# Substitutions in an antibody Fv against translation initiation factor IF-2

The target sequence, from bacterial translation initiation factor IF-2: MEIRLYSVIYKAIEEVRDAMEGMLSPEIKEEITGTAEVLQTYHISKVGTIAGCMVREGRIKRGSKVRLIRDGIVVYTGDLASLKRFKDDVKDVVAGYECGLSIAGYNDVRVGDMVEGFEEVEVKKTLSAANTPS

The starting Fv, numbered sequentially along each chain (H: heavy, L: light, no prefix for target residues): VH: QVQLVQSGAEVKKPGASVKVSCKASGYTFTSYDTHWVRQAPGQGLEWMGYIIPKSGYIKYNEKFKGKATMTSDTSASTAYMELSSLRSDDTAVYYCARRDFMLSAMDYWGQGTTVTVSS VL: DIVMTQSPSTLSASVGDRVTITCKASQSISKALAWYQQKPGKAPKLLISDASDLQSGVPSRFSGSGSGTEFTLTISSLQPDDFATYFCQQYYVPPLTFGQGTKLEIK

Modelled complex:
Amino acid sequence: MEIRLYSVIYKAIEEVRDAMEGMLSPEIKEEITGTAEVLQTYHISKVGTIAGCMVREGRIKRGSKVRLIRDGIVVYTGDLASLKRFKDDVKDVVAGYECGLSIAGYNDVRVGDMVEGFEEVEVKKTLSAANTPS
Amino acid sequence: QVQLVQSGAEVKKPGASVKVSCKASGYTFTSYDTHWVRQAPGQGLEWMGYIIPKSGYIKYNEKFKGKATMTSDTSASTAYMELSSLRSDDTAVYYCARRDFMLSAMDYWGQGTTVTVSS
Amino acid sequence: DIVMTQSPSTLSASVGDRVTITCKASQSISKALAWYQQKPGKAPKLLISDASDLQSGVPSRFSGSGSGTEFTLTISSLQPDDFATYFCQQYYVPPLTFGQGTKLEIK
């Protein structure tokens, strides 16, 4: 049940630094969309490694960013190259469903890895969060 | 040649258990899913679930949760299905079949194991 | 559960006939459809996957078509070896489900 949040910790440190450096840079926040467990892997000539996955939580979306987590450690962060249901390209796959996926530029995917999908959302800084009575 | 060889026919009384084996040869057992399908006498085919030997993942048809228990022994290239608390309506031929997870058709089947449950 | 309905349930035909068996899904399954042939006392044999992809070693007189909810299996010139029961099967979403079967009999 423990999850290593190494990558998230470094991003949190940068967010604090950005806030301390003032109002010149917008904040970037991550919103996790879902997780998938790698249950099988395939090497396909000229394509690379395809991971056969079960989506465990939320959804995995075509075009999202992903983290590959192995033994609680983020081993790669990048983009999905493909998301498929059987032979069909799909826009998303929800929890409880099988999918095939590949990660752009990364082929060392292994059974037991967790694929965490996320989106980066730019949040504009505002003057008054510290000054607002609440 | 790809082959799945199942254990022999079984005759059981109501309330007993049976364990059917499915030994794979001619392919890498851990590269494929193994499915179980039953066919009651004179009836059609009914999917029971699958096991992925490489990860140990199992998907049951909800109808058979609590009735069927699927396992595998990767060192013996063998899948197993145990049926518990047998009833007369569990009388059927039980097939194992392999499937490539990404391709999803069951391309090779075992010869079937007849389980007869009679009082 | 996705219900697969085959028609006809029984089909009588002669050697040399062109026959067509239809399979209808209760909801779209895209092309996630297989066809199997089963002879008495034998395991099913995969003929076609992905609605239209002929398995290696299956005679070219067998063909499949369709997408979404309606699918067909066609035998262009029936041979004596083709008298059997035929099943369609969806593998789009668990539980995987089969049609009730079409028994192809000699006329």

Every structure and binding outcome here comes from prediction, with nothing measured.

## H:Y57→R, H:R99→L and H:F101→I

With H:Y57→R, H:R99→L and H:F101→I, predicted affinity falls far below that of the start. Originally, H:Y57 in CDR-H2 rests on L39. In CDR-H3, H:R99 grazes E98, while H:F101 covers G52, C53 and E98 and hydrogen-bonds to Y42 through its backbone. The mutant cannot be placed reliably, but losing two aromatic rings plausibly leaves the target's strands poorly covered.

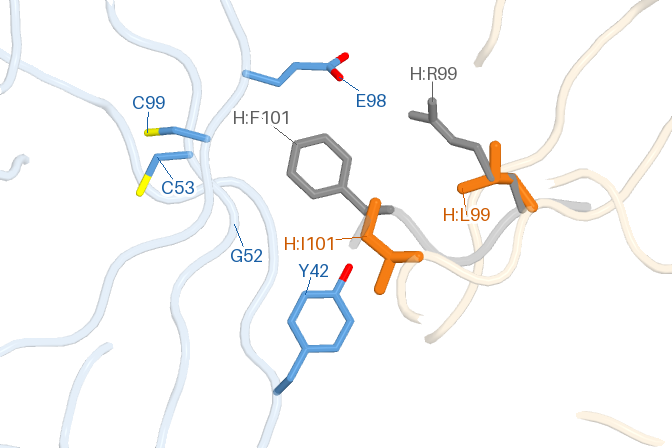
H:F101→I and H:R99→L are overlaid on the earlier pose near Y42, G52, C53 and E98, with old side chains gray, new ones orange and target residues blue. These views use one predicted model apiece and draw its polar contacts as dashes; the description keeps to bonds found in a majority of the models.

## H:I52→Y, H:S55→I and L:D50→Q

This mutant, carrying H:I52→Y, H:S55→I and L:D50→Q, ranks far worse than the start. H:I52 and H:S55 in CDR-H2 ordinarily meet L39, with the serine hydrogen-bonding to its backbone, and L:D50 in CDR-L2 lies against K87. Bulkier residues may crowd L39, although the new pose is too uncertain to tell.

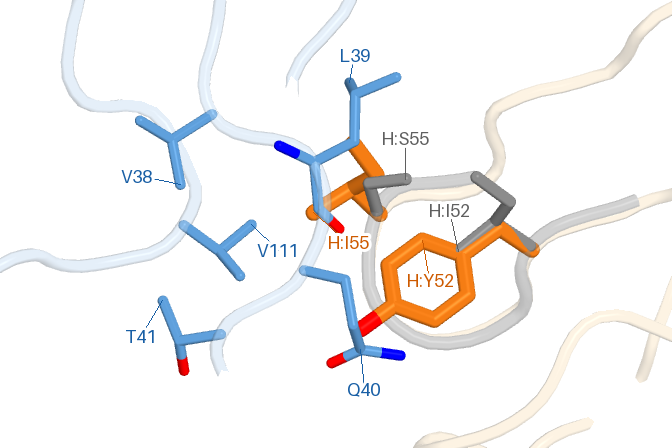
H:I52→Y and H:S55→I are laid onto the earlier pose beside L39, Q40 and V111.

## H:K54→L and L:D53→Y

Pairing H:K54→L with L:D53→Y leaves predicted affinity about level, so the start remains the best design so far. Leucine keeps the lysine's contacts with Q40 and V111, suggesting that a hydrocarbon chain suffices there. The tyrosine in CDR-L2 gives up a salt bridge to K87 for a glancing contact, at no evident net cost.

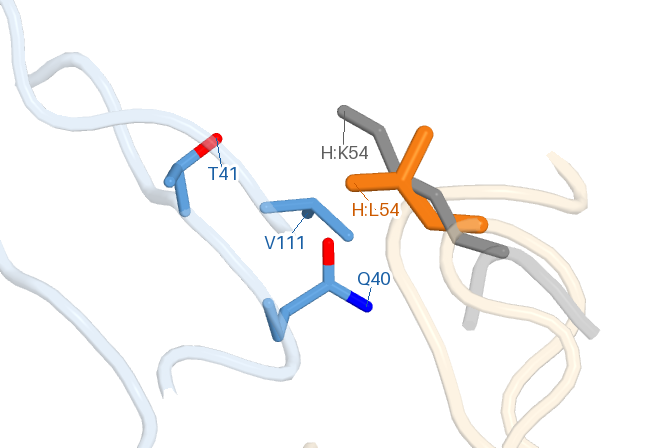
H:K54→L is shown with Q40, T41 and V111.

## H:I52→M, H:Y57→N and H:M102→V

Together, H:I52→M, H:Y57→N and H:M102→V come out far behind in the prediction. In the start, the first two positions touch L39, and H:M102 in CDR-H3 reaches Y42, I50 and G100. Valine may be too short for that span and asparagine too polar for L39, but there is no dependable pose to check either idea.

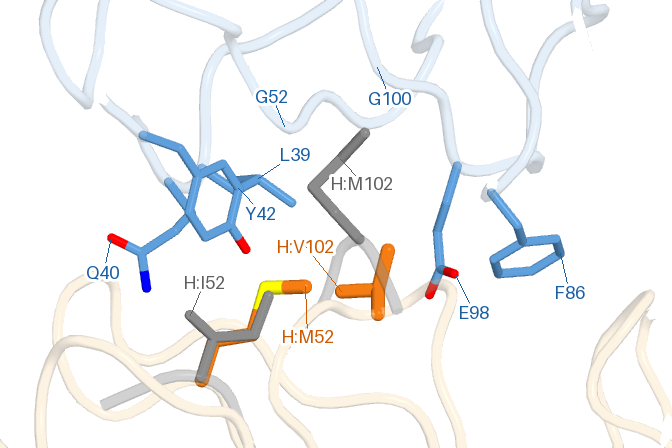
H:M102→V and H:I52→M are superimposed on the earlier pose near L39, Y42 and G100.

## H:K54→P, H:S55→T and H:S104→D

Predicted affinity falls steeply with H:K54→P, H:S55→T and H:S104→D. Proline loses hold of Q40 and V111, and threonine touches V111 instead of bonding to L39. In CDR-H3, aspartate only brushes F86, where serine sat snugly. New contacts of H:Y57 with R56 and H:F101 with L39 suggest a shifted fit, perhaps because proline constrains CDR-H2.

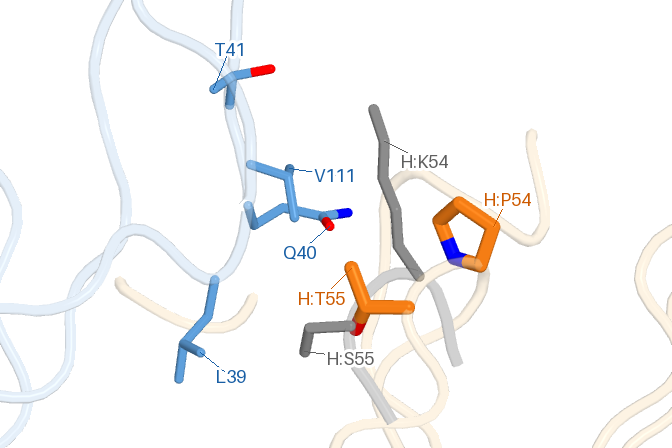
H:S55→T and H:K54→P appear beside L39, Q40, T41 and V111.

## H:R99→K and H:F101→T

The mutant with H:R99→K and H:F101→T ranks worse than the start. Lysine loses the arginine's faint contact with E98. Threonine merely skims Q40, Y42 and E98, leaving G52 and C53, and is probably too small to replace the ring. H:D100 gains Y42 and H:M102 trades I50 for C99, while the L:D53 salt bridge to K87 disappears.

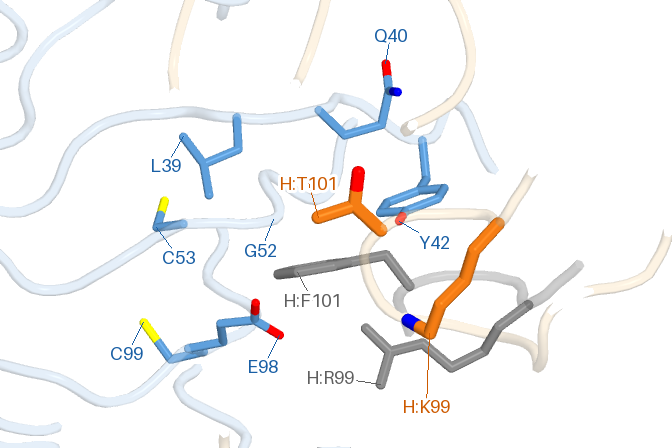
H:F101→T and H:R99→K are drawn with Y42, G52, C53 and E98.

## H:T30→Q, H:F101→H and H:S104→M

Combining H:T30→Q, H:F101→H and H:S104→M puts the design far behind in the prediction. The affected contacts include the backbone hydrogen bond from H:T30 in CDR-H1 to Q40, the ring over G52 and C53, and the serine against F86. Histidine is more polar than phenylalanine and methionine needs more room than serine, but without a trustworthy pose the cause stays open.

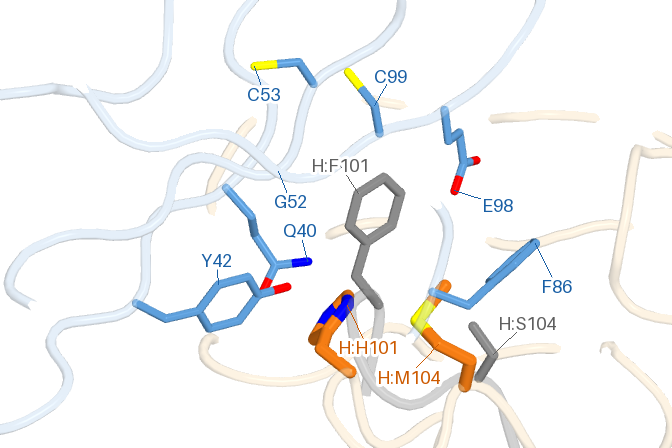
H:F101→H and H:S104→M are shown near G52, C53, F86 and E98.

## H:I52→V and H:M102→F

With H:I52→V and H:M102→F, predicted affinity rises, making this the best design so far. The shorter valine only grazes L39. H:F102 leaves the methionine's site at Y42, I50 and G100 for L39, G52, C53 and E98, where a flat ring may suit the strand surface exposed by glycine. H:L103 gains R85 and F86, and L:K31 also reaches F86. These gains apparently outweigh losing the H:S55 hydrogen bond and the H:K54 contact with Q40.

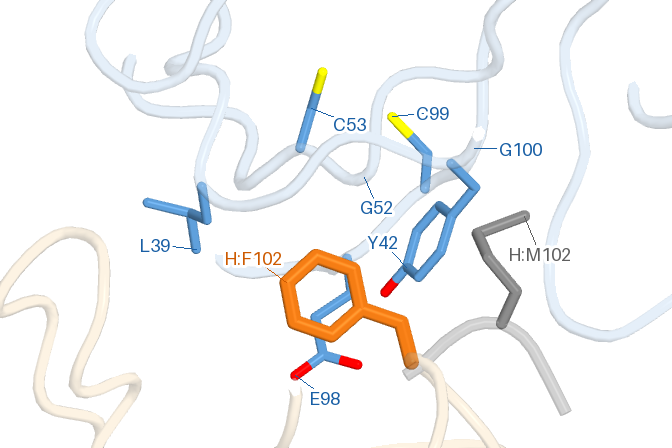
H:M102→F is seen among L39, Y42, G52, C53 and E98.

## H:S31→D, H:F102→M and H:S104→G

Adding H:S31→D, H:F102→M and H:S104→G gives a mutant that ranks better again and is carried forward. H:D31 in CDR-H1 lightly touches Y42 as well as Q40. Methionine returns to Y42, I50 and G100, and glycine brushes F86, which the serine no longer held. H:S55 and H:K54 recover their lost contacts, and L:Y92 settles against R85. The benefit may lie in this overall seating, so it does not show that methionine beats phenylalanine.

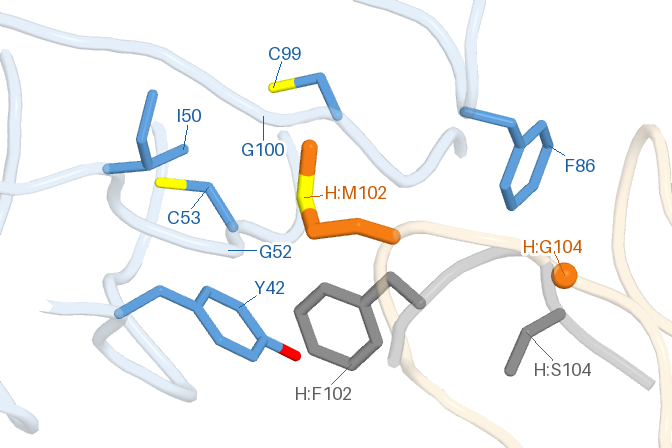
H:F102→M and H:S104→G appear with Y42, I50, F86 and G100.

## H:S55→Y, H:L103→V and L:D53→Y

The substitutions H:S55→Y, H:L103→V and L:D53→Y rank worse than the best design so far. H:Y55 hydrogen-bonds to E37 and spreads over L39, V111 and G112, but forfeits the bond to the L39 backbone. K87 loses both its packing against H:L103 and its salt bridge with L:D53. Since L:D53→Y was tolerated earlier, the heavy-chain substitutions or the combined loss at K87 seem likelier causes.

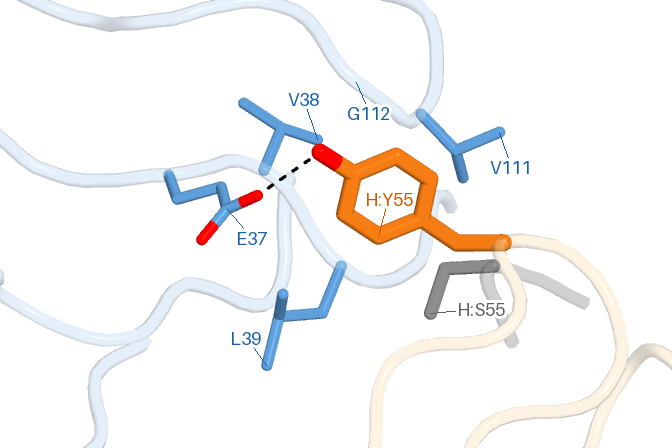
H:S55→Y is drawn beside E37, L39, V111 and G112.

## H:D31→L, H:Y50→A and H:R99→Q

After H:D31→L, H:Y50→A and H:R99→Q, predicted affinity falls sharply. Leucine remains peripheral, much like the aspartate. E98, however, loses a hydrogen bond from H:Y50 in CDR-H2, the salt bridge that H:R99 makes in the best design so far, and its contact with H:F101. It also ends up near the negatively charged H:D33. Removing a carboxylate's partners beside a like charge probably explains much of the drop.

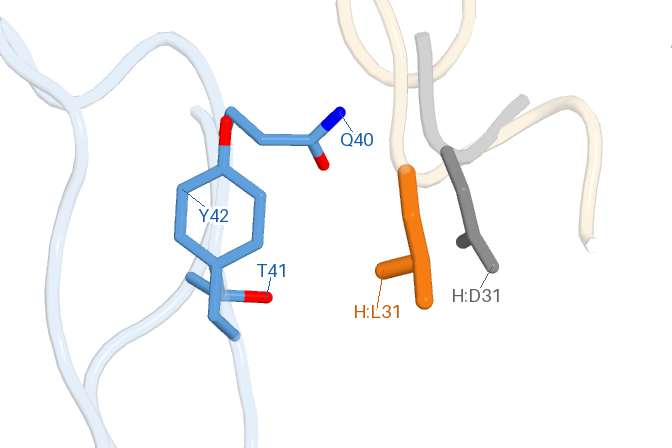
H:D31→L is shown next to Q40, T41 and Y42.

## H:M102→F and L:L96→F

The pair H:M102→F and L:L96→F comes out ahead in the prediction and becomes the best design so far. This time the ring keeps the methionine's partners Y42, I50 and G100, adding Q40, A51 and G52. L:F96 in CDR-L3 just reaches E98, whereas leucine made no lasting contact, and H:S55 gains V111. Fuller packing by H:F102 is the likely reason, though the two substitutions are not tested separately.

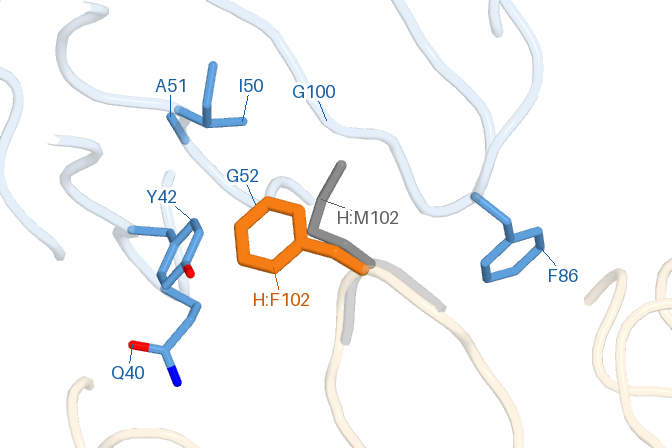
H:M102→F is pictured with Q40, Y42, I50, A51, G52 and G100.

## H:Y57→W and H:L103→M

Introducing H:Y57→W and H:L103→M hardly moves the ranking, and neither is kept. Tryptophan covers L39 and M54 as tyrosine does, and methionine replaces leucine against K87, although H:F101 loses Q40. Both positions seem to accept side chains of similar character.

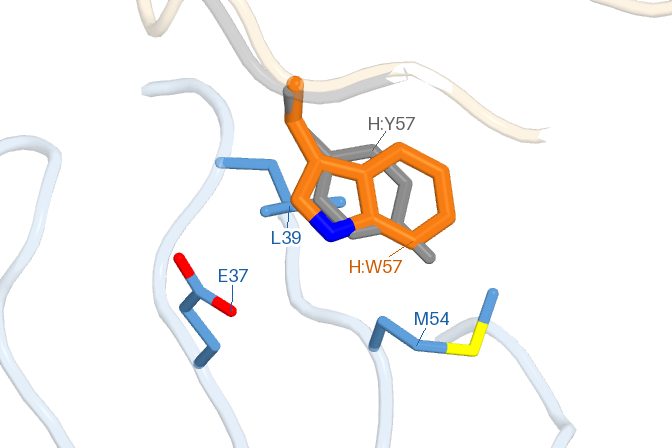
H:Y57→W appears alongside E37, L39 and M54.

## H:Y57→N and L:P94→E

With H:Y57→N and L:P94→E, the mutant ranks far worse. Asparagine leaves the hydrophobic L39 and M54 to hydrogen-bond with E37. In CDR-L3, a proline that grazed G96 becomes a glutamate lying against M54, close to the like-charged E98. The hydrogen bonds from H:T30 to Q40 and H:Y50 to E98 also vanish. Lost aromatic packing and charge repulsion could both contribute.

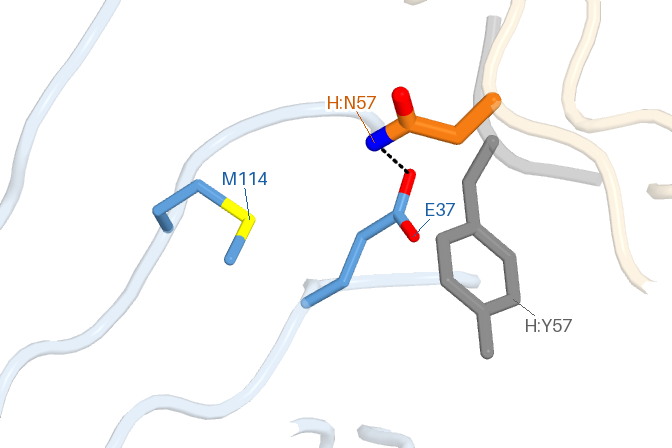
H:Y57→N is shown near E37 and M114, with the old binder laid onto the new pose.

## The overall best design

The best design carries H:S31→D, H:I52→V, H:M102→F, H:S104→G and L:L96→F. It ranks far better than the start, and its interface is predicted with confidence.

Its sequence: VH: QVQLVQSGAEVKKPGASVKVSCKASGYTFTDYDTHWVRQAPGQGLEWMGYIVPKSGYIKYNEKFKGKATMTSDTSASTAYMELSSLRSDDTAVYYCARRDFFLGAMDYWGQGTTVTVSS VL: DIVMTQSPSTLSASVGDRVTITCKASQSISKALAWYQQKPGKAPKLLISDASDLQSGVPSRFSGSGSGTEFTLTISSLQPDDFATYFCQQYYVPPFTFGQGTKLEIK

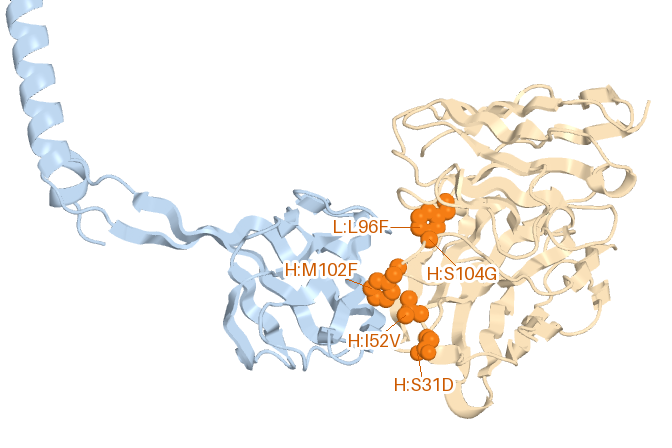
The whole final complex shows the target in pale blue and the binder in pale orange, with side chains that differ from the start as orange spheres.

## What this target wants from a binder

The predictions favor aromatic rings over the target's strands: H:F101 on G52 and C53, H:F102 by Y42 and I50, where methionine also serves, and tyrosine or tryptophan at H:57 on L39 and M54. They also favor polar partners, namely H:Y50 and H:R99 for E98, a small H:S55 for the L39 backbone, and the H:T30 backbone for Q40. Along the target's R85–K87 loop, L:Y91, L:Y92 and a hydrophobic H:103 supply packing, while the L:D53 salt bridge appears less essential.

Because the substitutions come in groups, individual preferences remain inferences. The predictions argue against smaller or more polar residues at H:101, non-aromatic ones at H:57, added bulk at H:52, H:55 or H:104, and proline at H:54. They also disfavor removing the partners of E98 or placing a negative charge beside it.